# Fitting a helical minibinder to a MarR family regulator

The site on this MarR family DNA-binding transcriptional regulator from Alicyclobacillaceae posed a problem of mixed chemistry. Two aromatic side chains lay among acidic and amide groups, so a binder had to cover nonpolar surface without leaving polar neighbours short of hydrogen-bond partners. All structures and effects described here were computed, not measured.

Target sequence: MMHSAISEEQVRTFEEVLTKLSRVLQAHSPIKRFGLTPTQAYLLRHLYQEGKTKASDLARVADLSPGAVTQVCDELVKMQMVERKRSQEDRRVVFHEITNKGFEILSGLQQERCNIARQLLTELGSEDAEQFIRLMGRVVEFMEMQPIERKTRQTTDISS

Starting binder, 64 residues: SDIEKVKAFHAENGPSIYREKIRAAKSPEERRRLRAERRQRVLAAGATLKDPEHRSAFESLDLQ

In silico complex, binder last:
């Protein structure tokens, strides 16, 4: 009865499978084929969903230094996927906004992600696919409830 | 263009706007109604996009 607990073999097998899955998903990720790094794709998706955004807010949501976000945004601007616009109310404020080319790239990336998902789920078959999605959903929900980076506050903000 | 339609949609129905409405909702039933409302609006907005690839991507990105 007490041996219904999670076994050491289950833990080891899970870690092995998770490691392999991570490697395989990264190897098959379409992001690189669309000319993007993971960080570039993340920022582009954020600008798509949330609209024009200040560099400071992009740094915060991406957990990047101001210099790092500036570099990534420079790259996206050079690729014409993002444009900079100065605030009419405060010209010291610069917003980043997704362009039509950025939307086209993001759309193509999303279509390819769906194509990959369709292939995977088709291989599993409808019943197994449904169960797989359900179980993954439970894991995601559990993980989203866990504290990430329990760092208490900004570590260096002298002014606050 | 389709991106301009998407931007116009997000200005009134974006994730942040609905997140605020849902947080202010007084009951679980109202939260479910708001989520269902946004879902229906995403589908309706997607139908106005000219490019089928844009429609598919928009729905996939915004129905999450």
């Amino acid at each position: 009865m007490m041996h219904s607990a999670i076994s050491e073999e289950q833990v080891r097998t899970f870690e092995e499978v998770l490691t392999k899955l991570s490697r395989v998903l990264q190897a098959h990720s379409p992001i690189k084929r669309f000319g993007l790094t993971p960080t570039q794709a993340y920022l582009l998706r954020h600008l798509y969903q949330e609209g024009k955004t200040k560099a400071s807010d992009l740094a915060r949501v991406a957990d990047l230094s101001p210099g790092a976000v500036t570099q990534v945004c420079d790259e996206l601007v050079k690729m014409q996927m993002v444009e900079r616009k100065r605030s009419q109310e405060d010209r010291r404020v610069v917003f980043h906004e997704i362009t039509n080319k950025g939307f086209e790239i993001l759309s193509g990336l999303q279509q390819e992600r769906c194509n990959i998902a369709r292939q995977l789920l088709t291989e599993l078959g409808s019943e197994d696919a449904e169960q797989f999605i359900r179980l993954m959903g439970r894991v995601v929900e559990f993980m989203e409830m866990q504290p990430i980076e329990r760092k208490t506050r900004q570590t260096t903000d002298i002014s606050s | 263009s389709d991106i301009e339609k998407v931007k116009a949609f997000h200005a009134e129905n974006g994730p942040s706007i609905y997140r605020e409405k849902i947080r202010a909702a007084k009951s679980p039933e109202e939260r479910r109604r708001l989520r269902a409302e946004r879902r229906q609006r995403v589908l309706a907005a997607g139908a106005t996009l000219k490019d089928p690839e844009h429609r598919s991507a928009f729905e996939s990105l915004d129905l999450q």

Initially, the binder's helices 1 and 4 shared target Y48 and F103, while helix 2 met target Q49 and E50. Each design introduced binder mutations into the reference, meaning the best design so far, and was compared with it.

## I3E, I22V and D62F

In predicted binding, this design was a step backward from the reference. Binder I3 had packed against target N100 and F103, but glutamate kept neither contact. F62 traded the aspartate's hydrogen bond to target Y48 for packing on F103, while position 22 stayed off the interface. The pose shifted, and binder K7 lost its salt bridge to target E97.

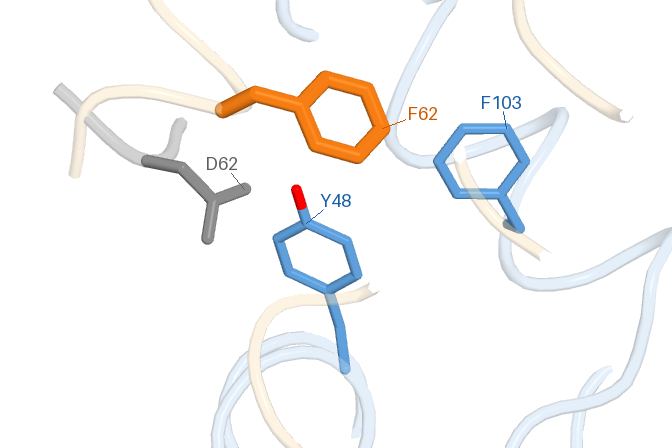
D62F with target Y48 and F103, showing the old side chain in gray, the new one in orange and target residues in blue. Each close-up shows one of several predicted models, with close polar atoms joined by dashes; the text counts only contacts that most of the models share.

## I3V, P15N and E53L

For this variant, predicted affinity declined. V3 and L53 kept their predecessors' target partners, N100 and F103 for the first and Q111 for the second. N15 only grazed target Q49, where proline had packed. That loss may have mattered, but no mutation was isolated.

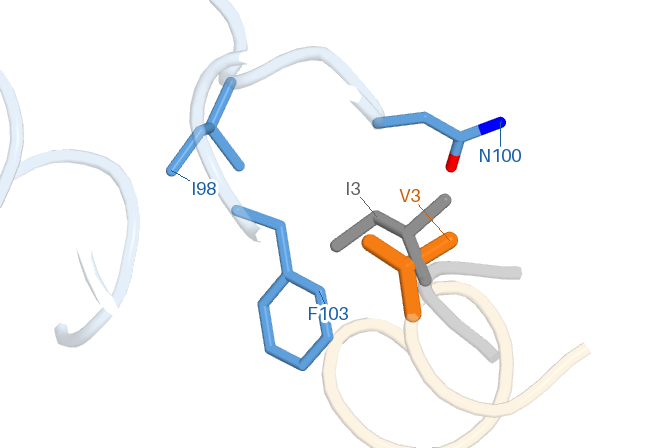
I3V with target I98, N100 and F103.

## H54I

Modelled binding by H54I trailed that of the reference. In helix 4, histidine had packed on target F103 and E104 and hydrogen-bonded to the latter. Isoleucine retained only F103, suggesting that this position needed a polar group for the carboxylate as well as nonpolar surface.

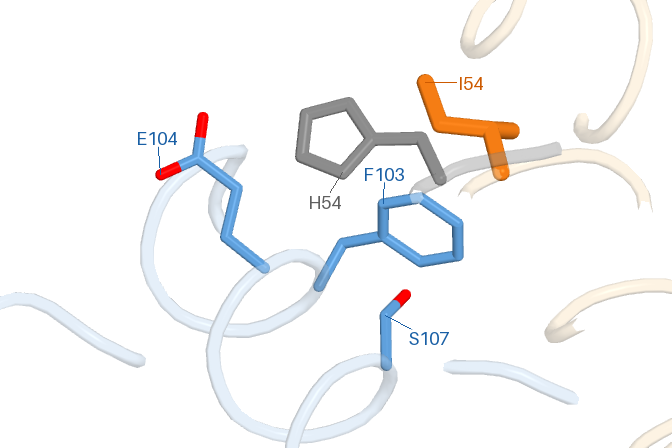
H54I with target F103, E104 and S107.

## P15S, H54A and F58I

These mutations left the reference the far better predicted binder. No reliable pose emerged, so the new contacts were unknown. Alanine removed the ring that had bridged target F103 and E104, while the other mutations replaced a proline against target Q49 and a phenylalanine brushing Y48.

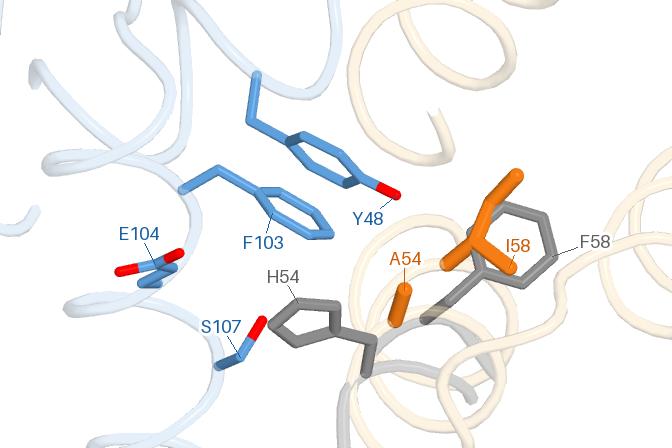
H54A and F58I with target Y48, F103, E104 and S107.

## V6K, E53P and F58H

Predicted binding suffered badly, and the complex could not be placed with confidence. V6K put a charge where valine had met target Y48, and F58H added polarity near the same ring. Proline, replacing a contact with target Q111, may also have disturbed helix 4.

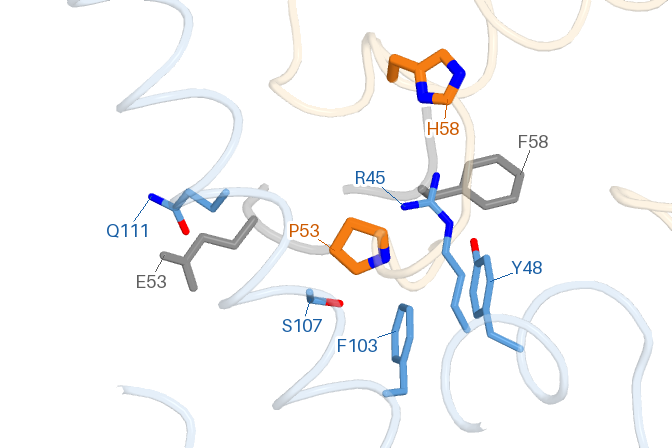
F58H and E53P, laid onto the earlier design's pose, with target R45, Y48, F103, S107 and Q111.

## D2I, V6F and L61V

Expected affinity was severely compromised, again without a dependable pose. Binder D2 had only skimmed target F103, but V6 had packed on Y48, and L61 on Y48, L106 and Q110. Enlarging one hydrophobic side chain and shortening the other plausibly spoiled the fit around the tyrosine.

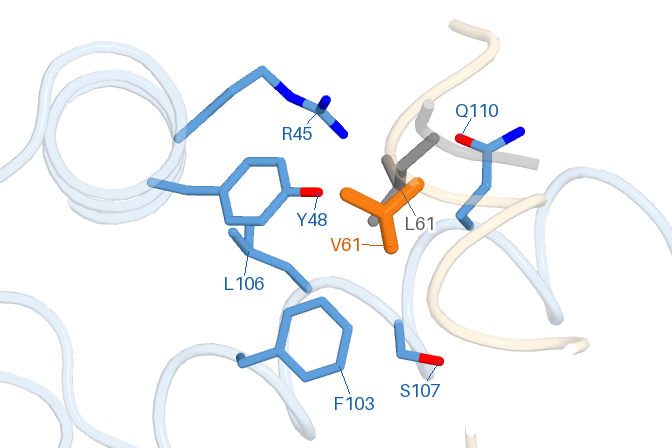
L61V with target R45, Y48, F103, L106, S107 and Q110.

## H10R

In predicted binding, H10R was a large step backward. Arginine preserved the histidine's packing and backbone hydrogen bond with target Y48, and added both with Q49. Binder D62 stopped packing on Y48, but the contacts hardly explained so large a fall.

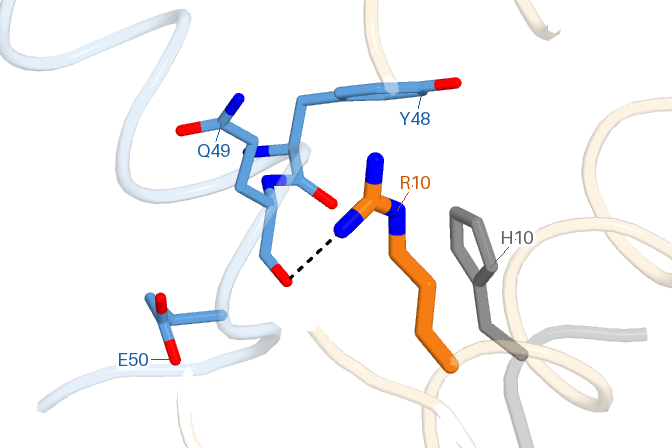
H10R with target Y48, Q49 and E50.

## H10V, P15S and H54N

Computed affinity dropped steeply for this variant, whose pose was uncertain. It removed both histidines that had hydrogen-bonded to the target, at Y48 and E104, and the proline against Q49. Valine's side chain could not form such a bond, and asparagine offered less packing surface than a ring.

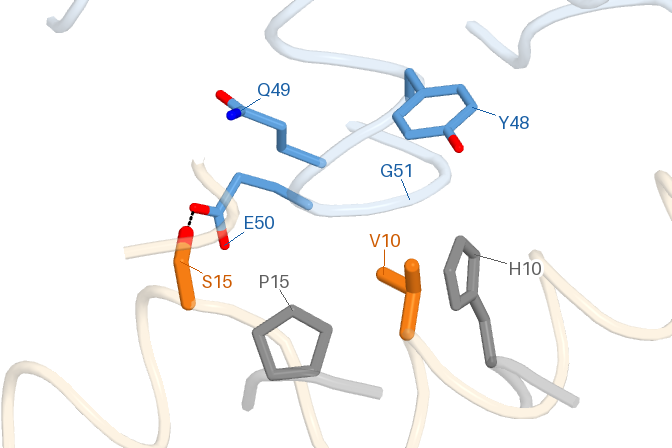
H10V and P15S with target Y48, Q49, E50 and G51.

## V6E, K7R and H10F

Modelled binding fell far behind the reference. E6 gained a hydrogen bond to target Y48, but F10 lost the one to its backbone, and R7 did not keep the lysine's salt bridge to target E97. The pose shifted, and new contacts with target E144 and M145 apparently did not compensate.

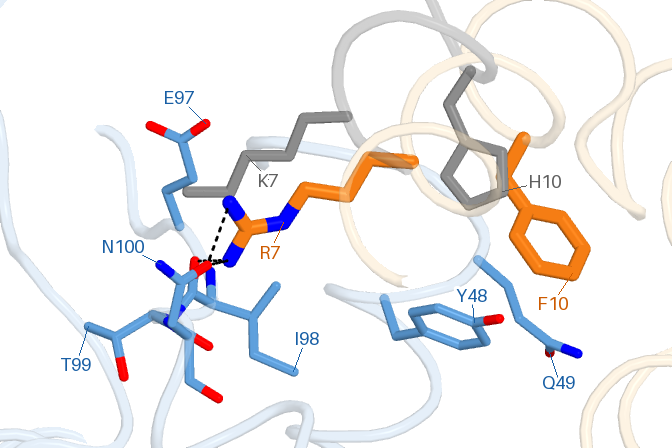
K7R and H10F with target Y48, Q49, E97, I98, T99 and N100.

## E53V

With E53V, the reference was outperformed as a predicted binder. Glutamate had packed only on target Q111, whereas valine also covered S107. Binder V6 gained target F103 and A57 gained Q110, although D62 stopped packing on Y48. A compact, uncharged side chain probably sat more closely against this target helix. The design became the reference.

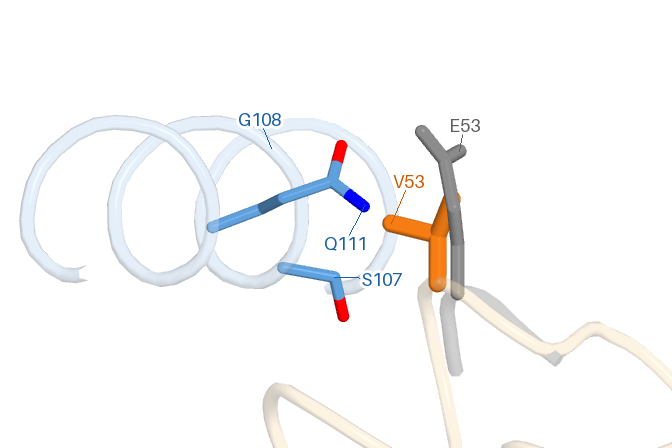
E53V with target S107, G108 and Q111.

## I3L, E20A and S56Q

Predicted binding improved, and all three mutations were carried forward. Like isoleucine, L3 packed on target N100 and F103. Position 20 remained off the interface, and Q56 came only lightly into contact with target Q111, C114 and R118. Binder K7 lost its hydrogen bond to the target I98 backbone. The contacts left the gain unexplained.

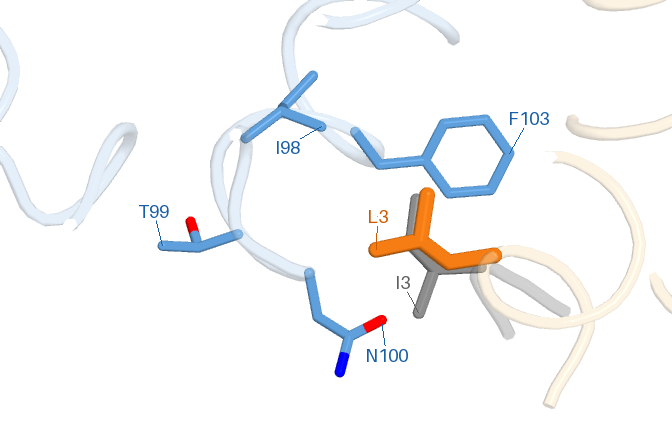
I3L with target I98, T99, N100 and F103.

## L3W, V53H and A57Y

Expected affinity was heavily compromised. W3 left target F103 and reached Y48 and I98, while H53 loosened the valine's contacts with S107 and Q111. Y57 spread beyond the alanine's footprint onto target Y48, F103 and L106, and binder H54 lost target E104. The added bulk may have displaced useful interactions.

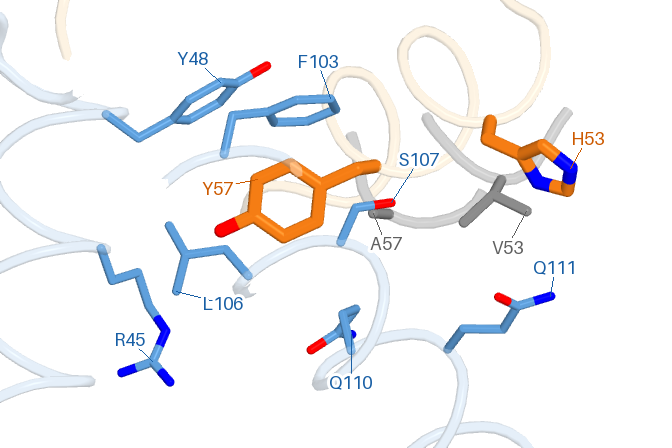
A57Y and V53H with target R45, Y48, F103, L106, S107, Q110 and Q111.

## L3Y, Q56S and E59L

In predicted binding, this design was an improvement, and it became the reference. Y3 kept target N100 and F103, extended onto I98 and T99, and hydrogen-bonded to the I98 backbone. Position 56 returned to serine, and neither it nor L59 made lasting target contact. Binder P15 and S16 gained contacts with target E50. Tyrosine's pairing of ring and hydroxyl was a plausible cause, though never tested alone.

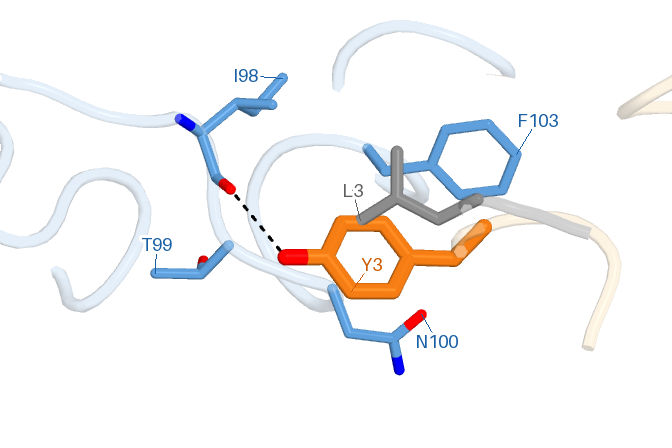
L3Y with target I98, T99, N100 and F103.

## R19S

For R19S, predicted affinity held about steady, and the reference was retained. This helix 2 arginine had formed a salt bridge with target E50 at the start, but by now had no stable target contact. Serine had none either, consistent with the neutral result.

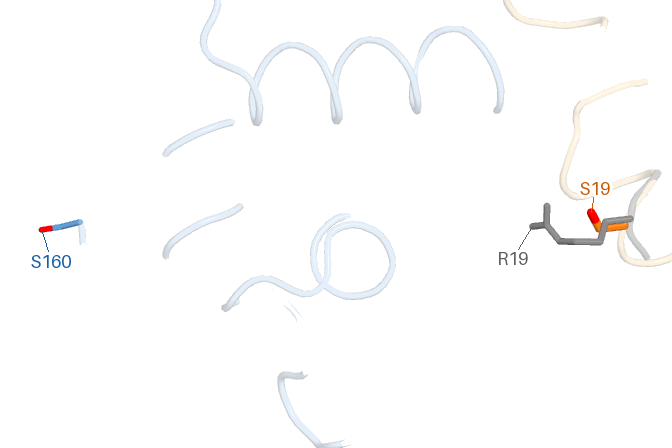
R19S with target S160.

## K7H, H10Y and V53H

Modelled binding lagged far behind the reference. H7 replaced the salt bridge to target E97 with a hydrogen bond and packing. Y10 still packed on target Y48 and Q49 but lost the backbone hydrogen bond. H53 bonded to target Q111 while giving up S107. Any of these exchanges could have contributed.

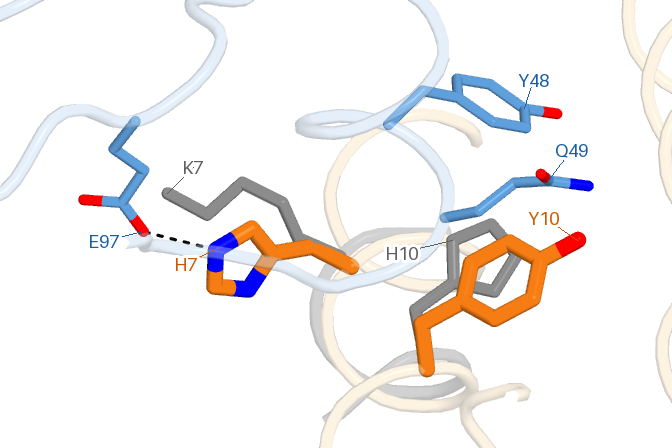
H10Y and K7H with target Y48, Q49 and E97.

## Y3M, H54Q and A57S

The reference remained much the stronger predicted binder. M3 and Q54 each touched only target F103, forfeiting hydrogen bonds to I98 and E104 respectively. S57 exchanged packing on target Q110 for a hydrogen bond to Q111. Glutamine's failure to engage E104 suggested that polarity alone was insufficient at position 54.

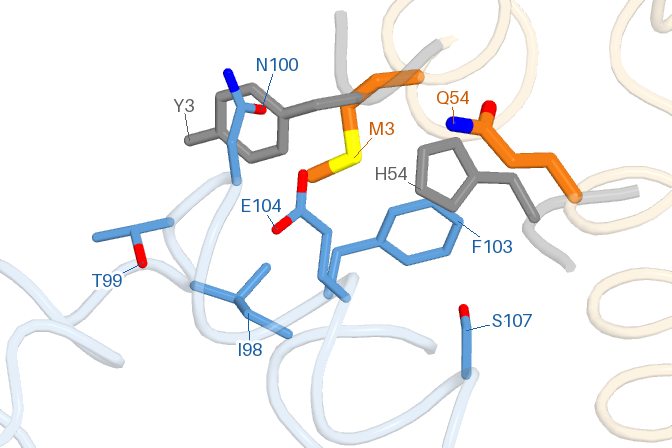
Y3M and H54Q with target I98, T99, N100, F103, E104 and S107.

## G14E, R19A and L61S

Predicted binding suffered greatly, and the pose moved. Binder L61 had packed on target R45, Y48 and Q110, with a backbone hydrogen bond to Q49; serine scarcely reached them. A19 made no target contact, so suspicion fell on the lost leucine, although replacing a loop glycine near target Q49 could also have strained the binder.

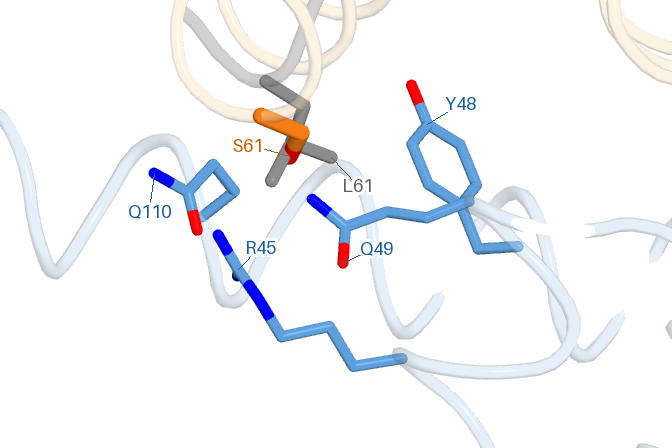
L61S with target R45, Y48, Q49 and Q110.

## K7Q, F58Q and S60H

Expected affinity was deeply compromised, with no trustworthy pose. The mutations removed the charge paired with target E97, an aromatic ring near Y48 and the hydroxyl bonded to Q110. Their separate effects could not be resolved.

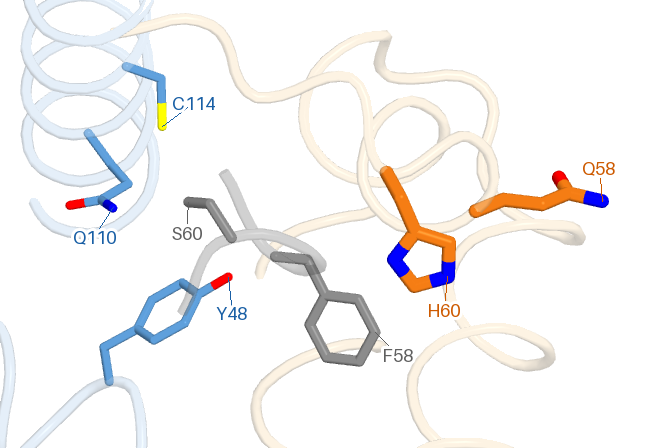
S60H and F58Q, laid onto the earlier design's pose, with target Y48, Q110 and C114.

## What the target asked of a binder

The best design came from L3Y, Q56S and E59L. It differed from the start by I3Y, E20A, E53V and E59L, had a confidently modelled interface, and was predicted to bind far better.

Final binder: SDYEKVKAFHAENGPSIYRAKIRAAKSPEERRRLRAERRQRVLAAGATLKDPVHRSAFLSLDLQ

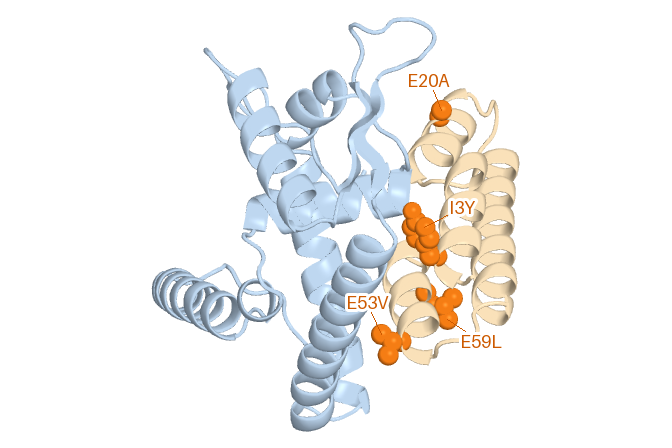
The final complex, with the target pale blue, the binder pale orange and side chains differing from the start as orange spheres.

The predictions favored two binder helices sharing the target's aromatics, secured by well-placed polar groups. Single mutations gave the clearest evidence: binder H10 against target Y48, H54 between F103 and E104, and a compact valine at 53 against S107 and Q111.

Grouped mutations, less conclusively, favored tyrosine at binder position 3 reaching the target I98 backbone, lysine at 7 for E97, and hydrophobic V6 and L61 around Y48. Small A57 and S60 suited the target helix around Q110, while P15 and S16 covered Q49 and E50. Position 19 tolerated serine.

The predictions argued against replacing either histidine, shortening L61, or introducing charge at 6 or bulky rings at 53 and 57. Additional contacts alone were no guarantee of stronger predicted binding.